User: How does this 94-residue minibinder sit on its target, a DUF192 domain-containing protein from Gilvimarinus?

Starting design: DEEEFVEYVREVFEEFAEELRKKFGYEVEIFETEDGIGVYISGLLVAVYMIEKKRPLYINGLRELIEDPEKREKVNEEIRKIFLKYKKKVEEKQ

Target: MKCLQASWQRGGNRVAHSRLMYADTYWLRLRGLLARPAPGAAEALCIEPCSSVHMFFMRYALDIVYLDRAGAIIKIASHLQPWRLSQCWGAHRVLEFRAGEVASLGLQVGDVCVDGG

Structure prediction before any mutation:
Amino acid sequence: MKCLQASWQRGGNRVAHSRLMYADTYWLRLRGLLARPAPGAAEALCIEPCSSVHMFFMRYALDIVYLDRAGAIIKIASHLQPWRLSQCWGAHRVLEFRAGEVASLGLQVGDVCVDGG
Amino acid sequence: DEEEFVEYVREVFEEFAEELRKKFGYEVEIFETEDGIGVYISGLLVAVYMIEKKRPLYINGLRELIEDPEKREKVNEEIRKIFLKYKKKVEEKQ
Repeated sequence: MKCLQASWQRGGNRVAHSRLMYADTYWLRLRGLLARPAPGAAEALCIEPCSSVHMFFMRYALDIVYLDRAGAIIKIASHLQPWRLSQCWGAHRVLEFRAGEVASLGLQVGDVCVDGG
Repeated sequence: DEEEFVEYVREVFEEFAEELRKKFGYEVEIFETEDGIGVYISGLLVAVYMIEKKRPLYINGLRELIEDPEKREKVNEEIRKIFLKYKKKVEEKQ
């Protein structure tokens, strides 16, 4: 699984940092069937391409961040509960944070994710 | 009564799964908990019945199975249409 460091920018200023873990298709397929832990502090499971999330068979809530192709946050679904759906027309990438982490990082719509590369 | 209806939904979802196996040759599995019944193609959720809400729902789970966007949309539409037949069976029994 590829891991990248990312910074979050707002008006050209860095406002947060996170570690992105790009999930492979095998782990996405088993996501709801395995009792795996939520992402840790400042970590997100990154799914690309992706514009929707289902929480069926999940056992905990997540914060879902939707990014467009430029890396800008276009929607945040905070505390998405088990057995719920969320989608975002126009999204290219989805980040799954532990519930409450988006607020802890201070992220908001319009913030831009810059993968370090 | 509710247990009987859930058993009926399970049978309908088995019919849906079998049609998918025959038409596409996919590995299709059914997973059930006290909260719902799910139909999975190669580990990807494509349909669910929510027991509490008594609602069958189609999920576009194929985005990760088929990388070609045009083929993915065509196959997804075919499977969605197949599911609608079984969704109607569930809804008519309710």

Expert: It lays its strands across a largely hydrophobic patch. Binder F31, T33, Y40 and V48 gather around target F57, while binder L45, V48, M50, L57 and I59 meet target F56. Elsewhere, binder D35 rests on target W83, L44 on target R29, and E64 on target L28. All structures and binding effects here are computed rather than measured. Each candidate is compared with the parent sequence, the best design so far, and every change is in the binder.

User: What does T33W do?

Expert: It is predicted to weaken binding greatly. The threonine, on the first strand, lies against target F57, and with tryptophan no reliable pose emerges. The rigid indole may not fit there.

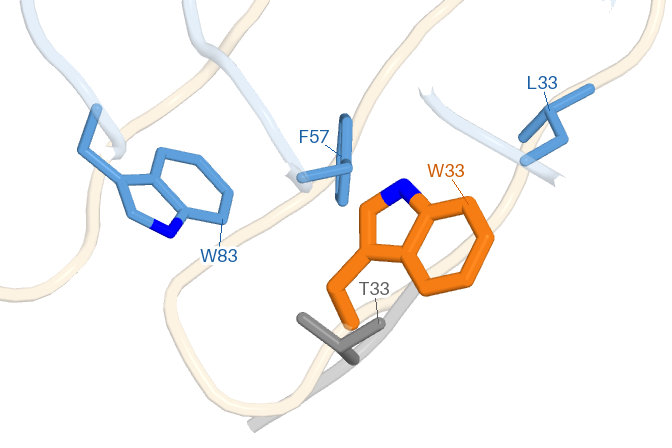
T33W overlaid on the parent's pose near target L33, F57 and W83, with the old side chain gray, the new one orange and target residues blue. Throughout, dashed lines are the polar contacts of just the one model drawn; the description keeps to bonds found in a majority of the models.

User: And G36V/L45N?

Expert: This candidate underperforms badly in silico, and its placement is uncertain. G36, on the second strand, grazes target F57 and W83, while L45, on the third, covers target H54 and F56. Valine could crowd the site, or polar asparagine could suit those rings poorly.

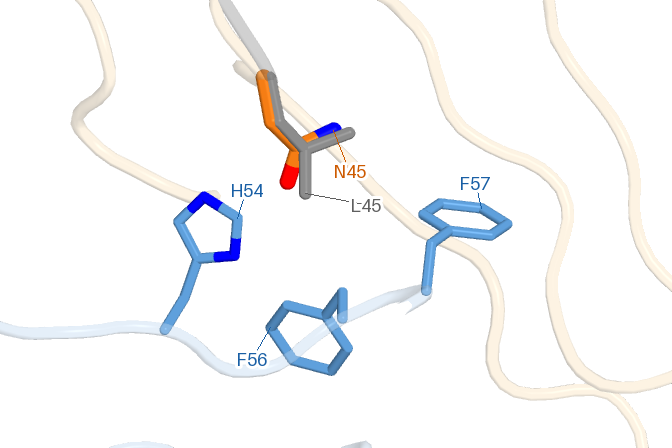
L45N overlaid on the parent's pose, with target H54, F56 and F57.

User: What about D35R/Y40F?

Expert: The predicted effect is positive, and this becomes the parent sequence. Loop residue 35 still meets target W83, second-strand residue 40 keeps target L33 and F57, and binder L45 gains target F57. Arginine can stack on an indole, and dropping a hydroxyl may suit nonpolar neighbours, so either change could be responsible.

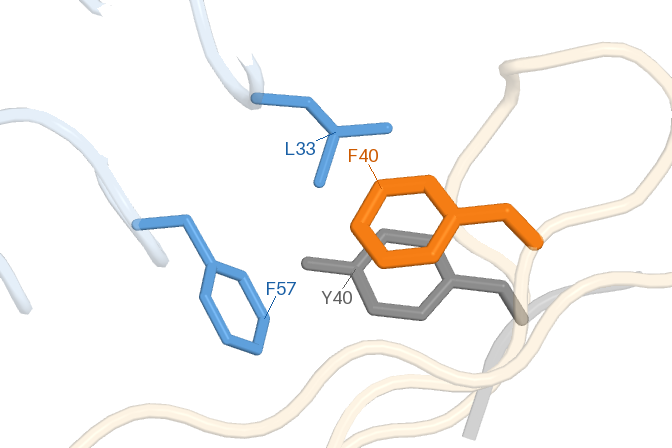
Y40F beside target L33 and F57.

User: How does T33F fare?

Expert: It is expected to hurt severely. Threonine's contact with target F57 gives way to an unresolved complex, again suggesting that a ring is hard to accommodate.

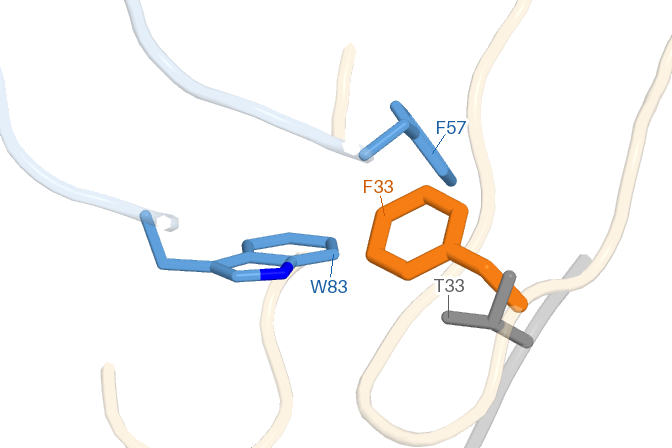
T33F placed on the parent's pose, near target F57 and W83.

User: And L45K/E70K?

Expert: The predicted effect is strongly negative, with no trustworthy pose. L45 lies against target H54, F56 and F57, whereas E70, in the third helix, has no lasting target contact. Burying a charge at 45 is the likelier cause, though it is not isolated.

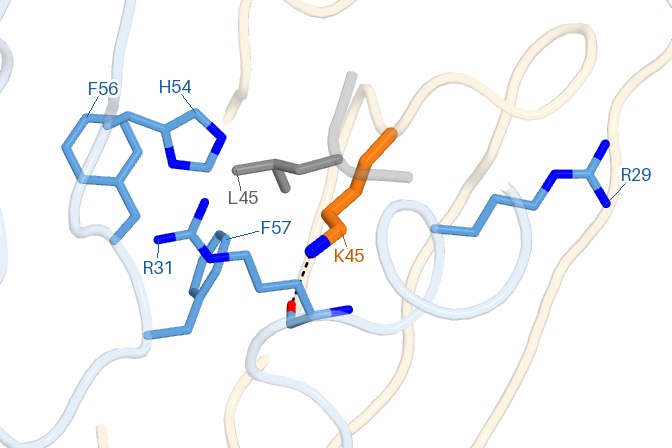
L45K with target H54, F56 and F57.

User: What comes of E29F/F40H?

Expert: Predicted binding is about level, so the parent sequence stays. First-strand residue 29 gains a contact with target L33, while residue 40 keeps that leucine but loses target F57. The gain and loss may cancel.

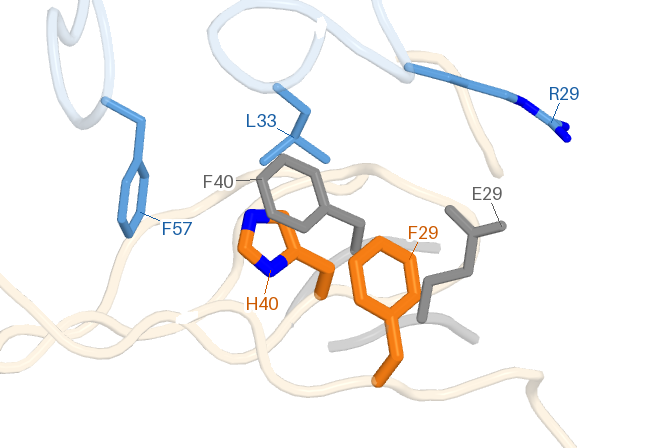
E29F/F40H near target R29, L33 and F57.

User: And T33L/E64W?

Expert: It underperforms sharply in silico. In the parent sequence, T33 meets target F57, and E64, in the second helix, brushes target T25, L28 and I47. The candidate cannot be placed reliably, so contacts do not show which change is at fault.

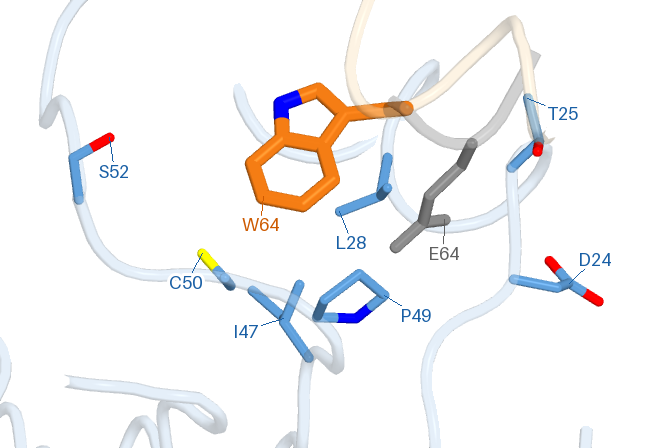
E64W among target T25, L28 and I47.

User: What about V48W/E64W?

Expert: This pair is predicted to weaken binding substantially, leaving the pose in doubt. Third-strand V48 nestles among target F56, F57 and W83, where tryptophan may be too large. E64W, replacing a light contact, could also contribute.

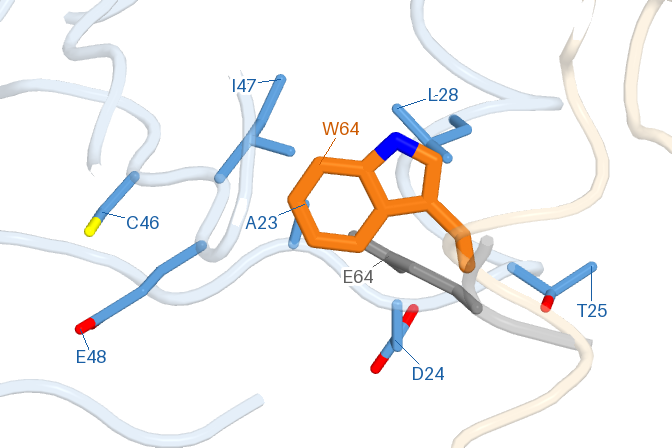
E64W overlaid on the parent's pose, with target T25, L28 and I47.

User: How does F31L/E64H compare?

Expert: It outperforms the parent sequence in silico and replaces it. First-strand residue 31 keeps target F57 but releases target L33. H64 settles against target L28, which glutamate only skims, and binder L65 gains target T25, although binder L45 and V48 lose target F57. Better seating of the helix may outweigh those losses.

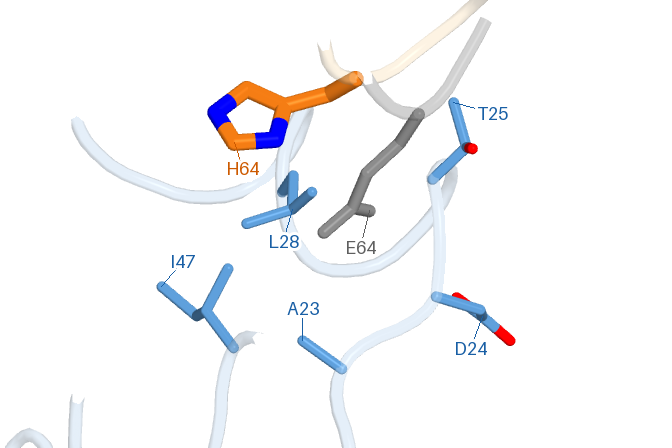
E64H beside target T25, L28 and I47.

User: And L44F/L45N?

Expert: These changes are expected to hurt. Third-strand L44 touches target L28 and R29, but phenylalanine finds no steady partner. N45 only grazes the target rings that leucine covers, and binder L65 loses target T25. Looser packing probably explains the decline.

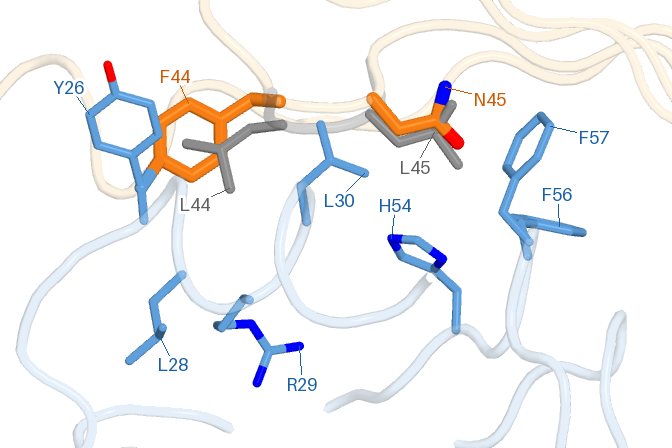
L44F/L45N with target L28, R29, H54 and F56.

User: What does R35I/L45H do?

Expert: Its predicted effect is very negative. In the parent sequence, R35 meets target W83 and L45 meets target H54 and F56, but the candidate has no dependable pose. Histidine may be too polar at 45, though isoleucine could share the blame.

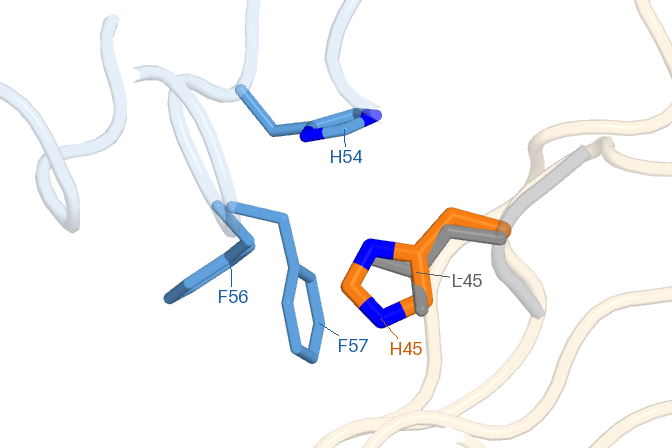
L45H set on the parent's pose, near target H54, F56 and F57.

User: And L44Y/H64E?

Expert: It underperforms in silico. Y44 keeps target R29 and hydrogen-bonds to the backbone of target T25, while E64 forms a salt bridge with target R29. However, both positions give up target L28, and binder L65 loses target T25. The polar bonds apparently do not repay the lost hydrophobic packing.

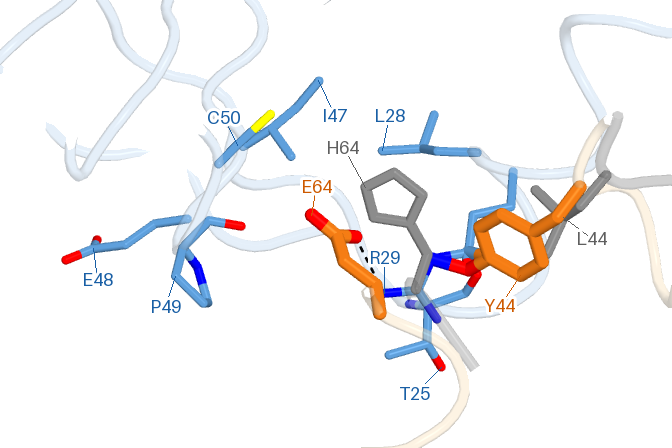
L44Y/H64E around target T25, L28 and R29.

User: What about R35W/L45F?

Expert: It is expected to hurt greatly. The old residues' contacts with target W83, H54 and F56 give way to an uncertain arrangement. Both replacements are bulky aromatics, so shape may matter as well as hydrophobicity.

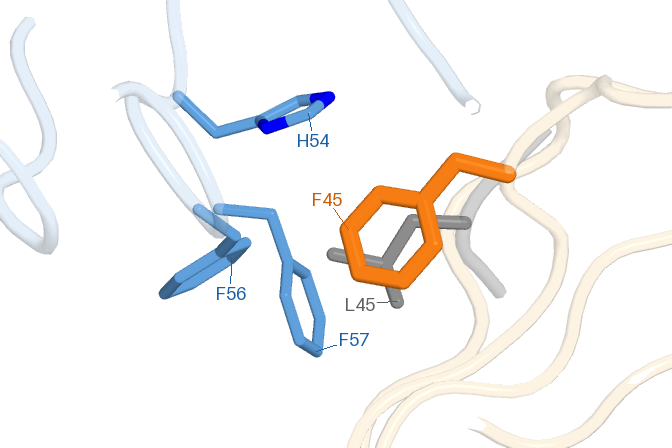
L45F beside target H54, F56 and F57.

User: And L31I/R35M?

Expert: The predicted effect is roughly neutral, and neither change is kept. Residue 31 still touches target F57, which binder L45 regains, and residue 35 still touches target W83. Methionine's long chain may stand in for arginine's, suggesting the charge is dispensable.

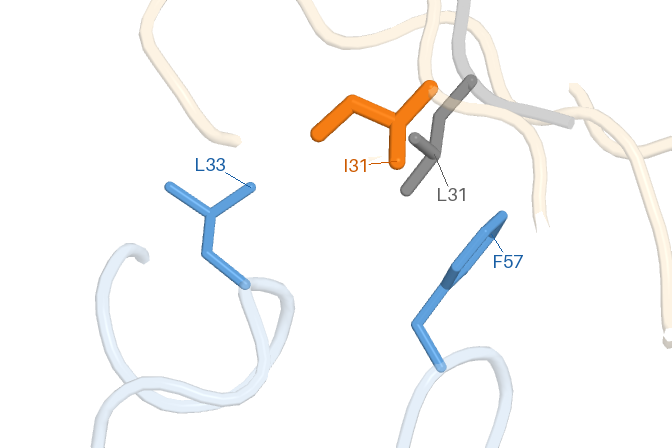
L31I near target L33 and F57.

User: How does T33R/R63M fare?

Expert: It performs about the same in silico, so the parent sequence stands. R33 keeps threonine's contact with target F57. In the second helix, M63 trades arginine's hydrogen bonds to target S52 for a faint touch on target P49, while binder V48 loses target W83 and binder L65 loses target T25. The contacts do not explain the tie, but size alone seems not to be the obstacle at 33.

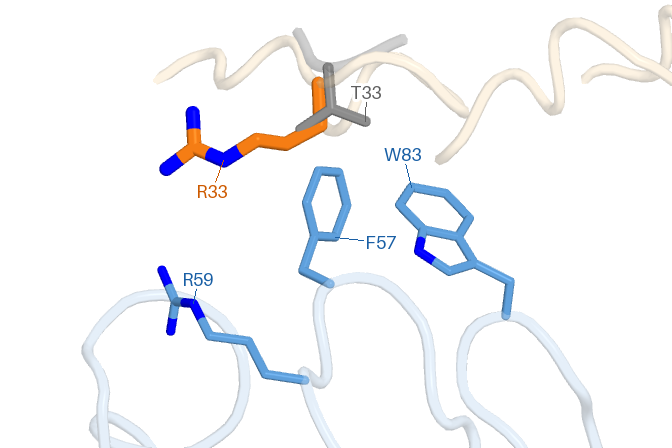
T33R with target F57, R59 and W83.

User: And T33Y/L57K?

Expert: This candidate is predicted to weaken binding severely and has no convincing pose. T33 rests on target F57, and fourth-strand L57 skims target F56 and L85. Tyrosine may share the other rings' difficulty at 33, while lysine brings charge near nonpolar groups.

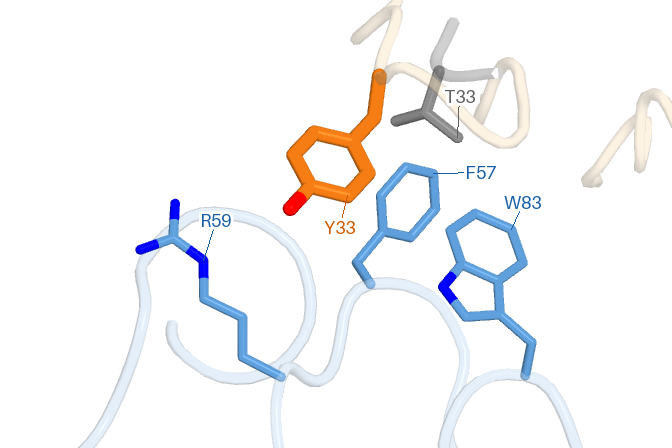
T33Y near target F57, R59 and W83.

User: What does L31W do?

Expert: It is predicted to strengthen binding greatly and joins the parent sequence. Residue 31 moves from target F57 to target L33. Binder F40 gains target L30, and binder G43 forms a backbone-to-backbone hydrogen bond with that same leucine. Binder L45 regains target F57, though binder L44 loses target R29. The broad indole may help seat this target loop against the binder.

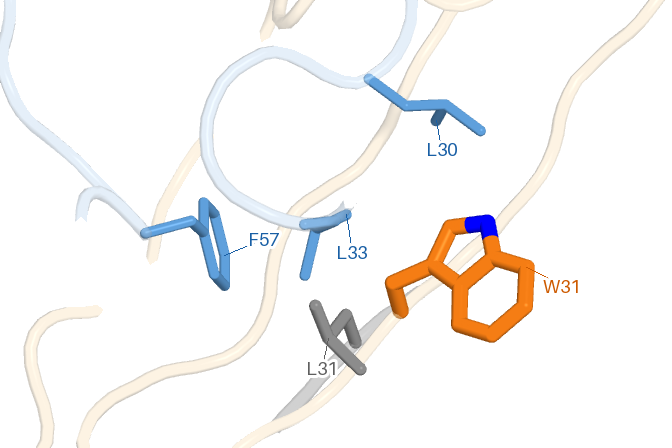
L31W among target L30, L33 and F57.

User: And W31S/F40M?

Expert: It underperforms by a wide margin in silico. Serine touches target F57 instead of target L33. M40 keeps both of those but loses target L30, and binder G43's hydrogen bond disappears. This suggests that one or both rings support the fit against that loop.

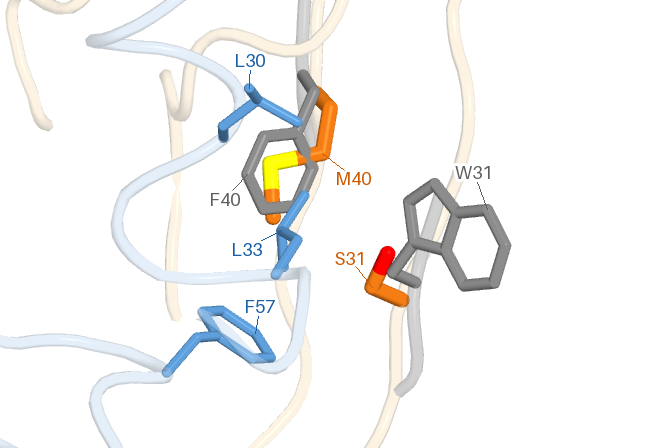
W31S/F40M with target L30, L33 and F57.

User: Which design ranks highest overall?

Expert: The one carrying F31W/D35R/Y40F/E64H relative to the start, which it far outperforms in silico, with a confidently modelled interface.

Final design: DEEEFVEYVREVFEEFAEELRKKFGYEVEIWETERGIGVFISGLLVAVYMIEKKRPLYINGLRHLIEDPEKREKVNEEIRKIFLKYKKKVEEKQ

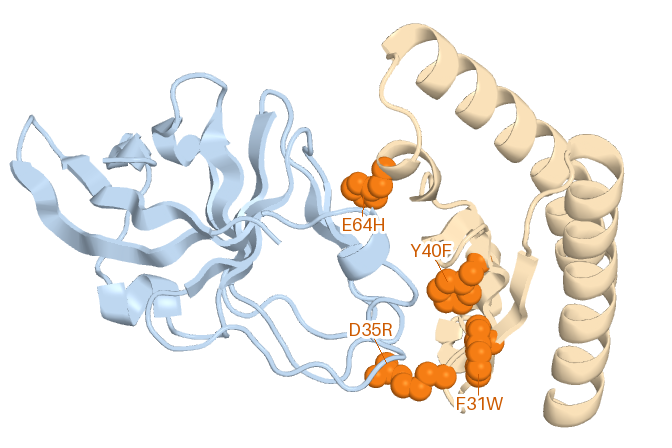
The whole final complex, with the target pale blue, the binder pale orange and side chains that differ from the start as orange spheres.

User: What does this target want from a binder?

Expert: The predictions favor a closely fitted hydrophobic face. Binder L45, V48, M50 and I59 supply medium-sized nonpolar side chains around target F56, while aromatic W31 and F40 together cover target L30, L33 and F57, beside binder G43's backbone hydrogen bond. Tryptophan at 31 is the only gain traced to a single change. They also favor leucine at 44 and histidine at 64 against target L28, and a long, flexible chain at 35 against target W83.

They disfavor rings at binder position 33, where threonine works and arginine appears tolerated, and trading the packing on target L28 for polar bonds. Every candidate replacing L45 underperforms in silico, as do those with leucine at 33, rings at 44 or tryptophan at 48 or 64, although that evidence comes entirely from paired changes.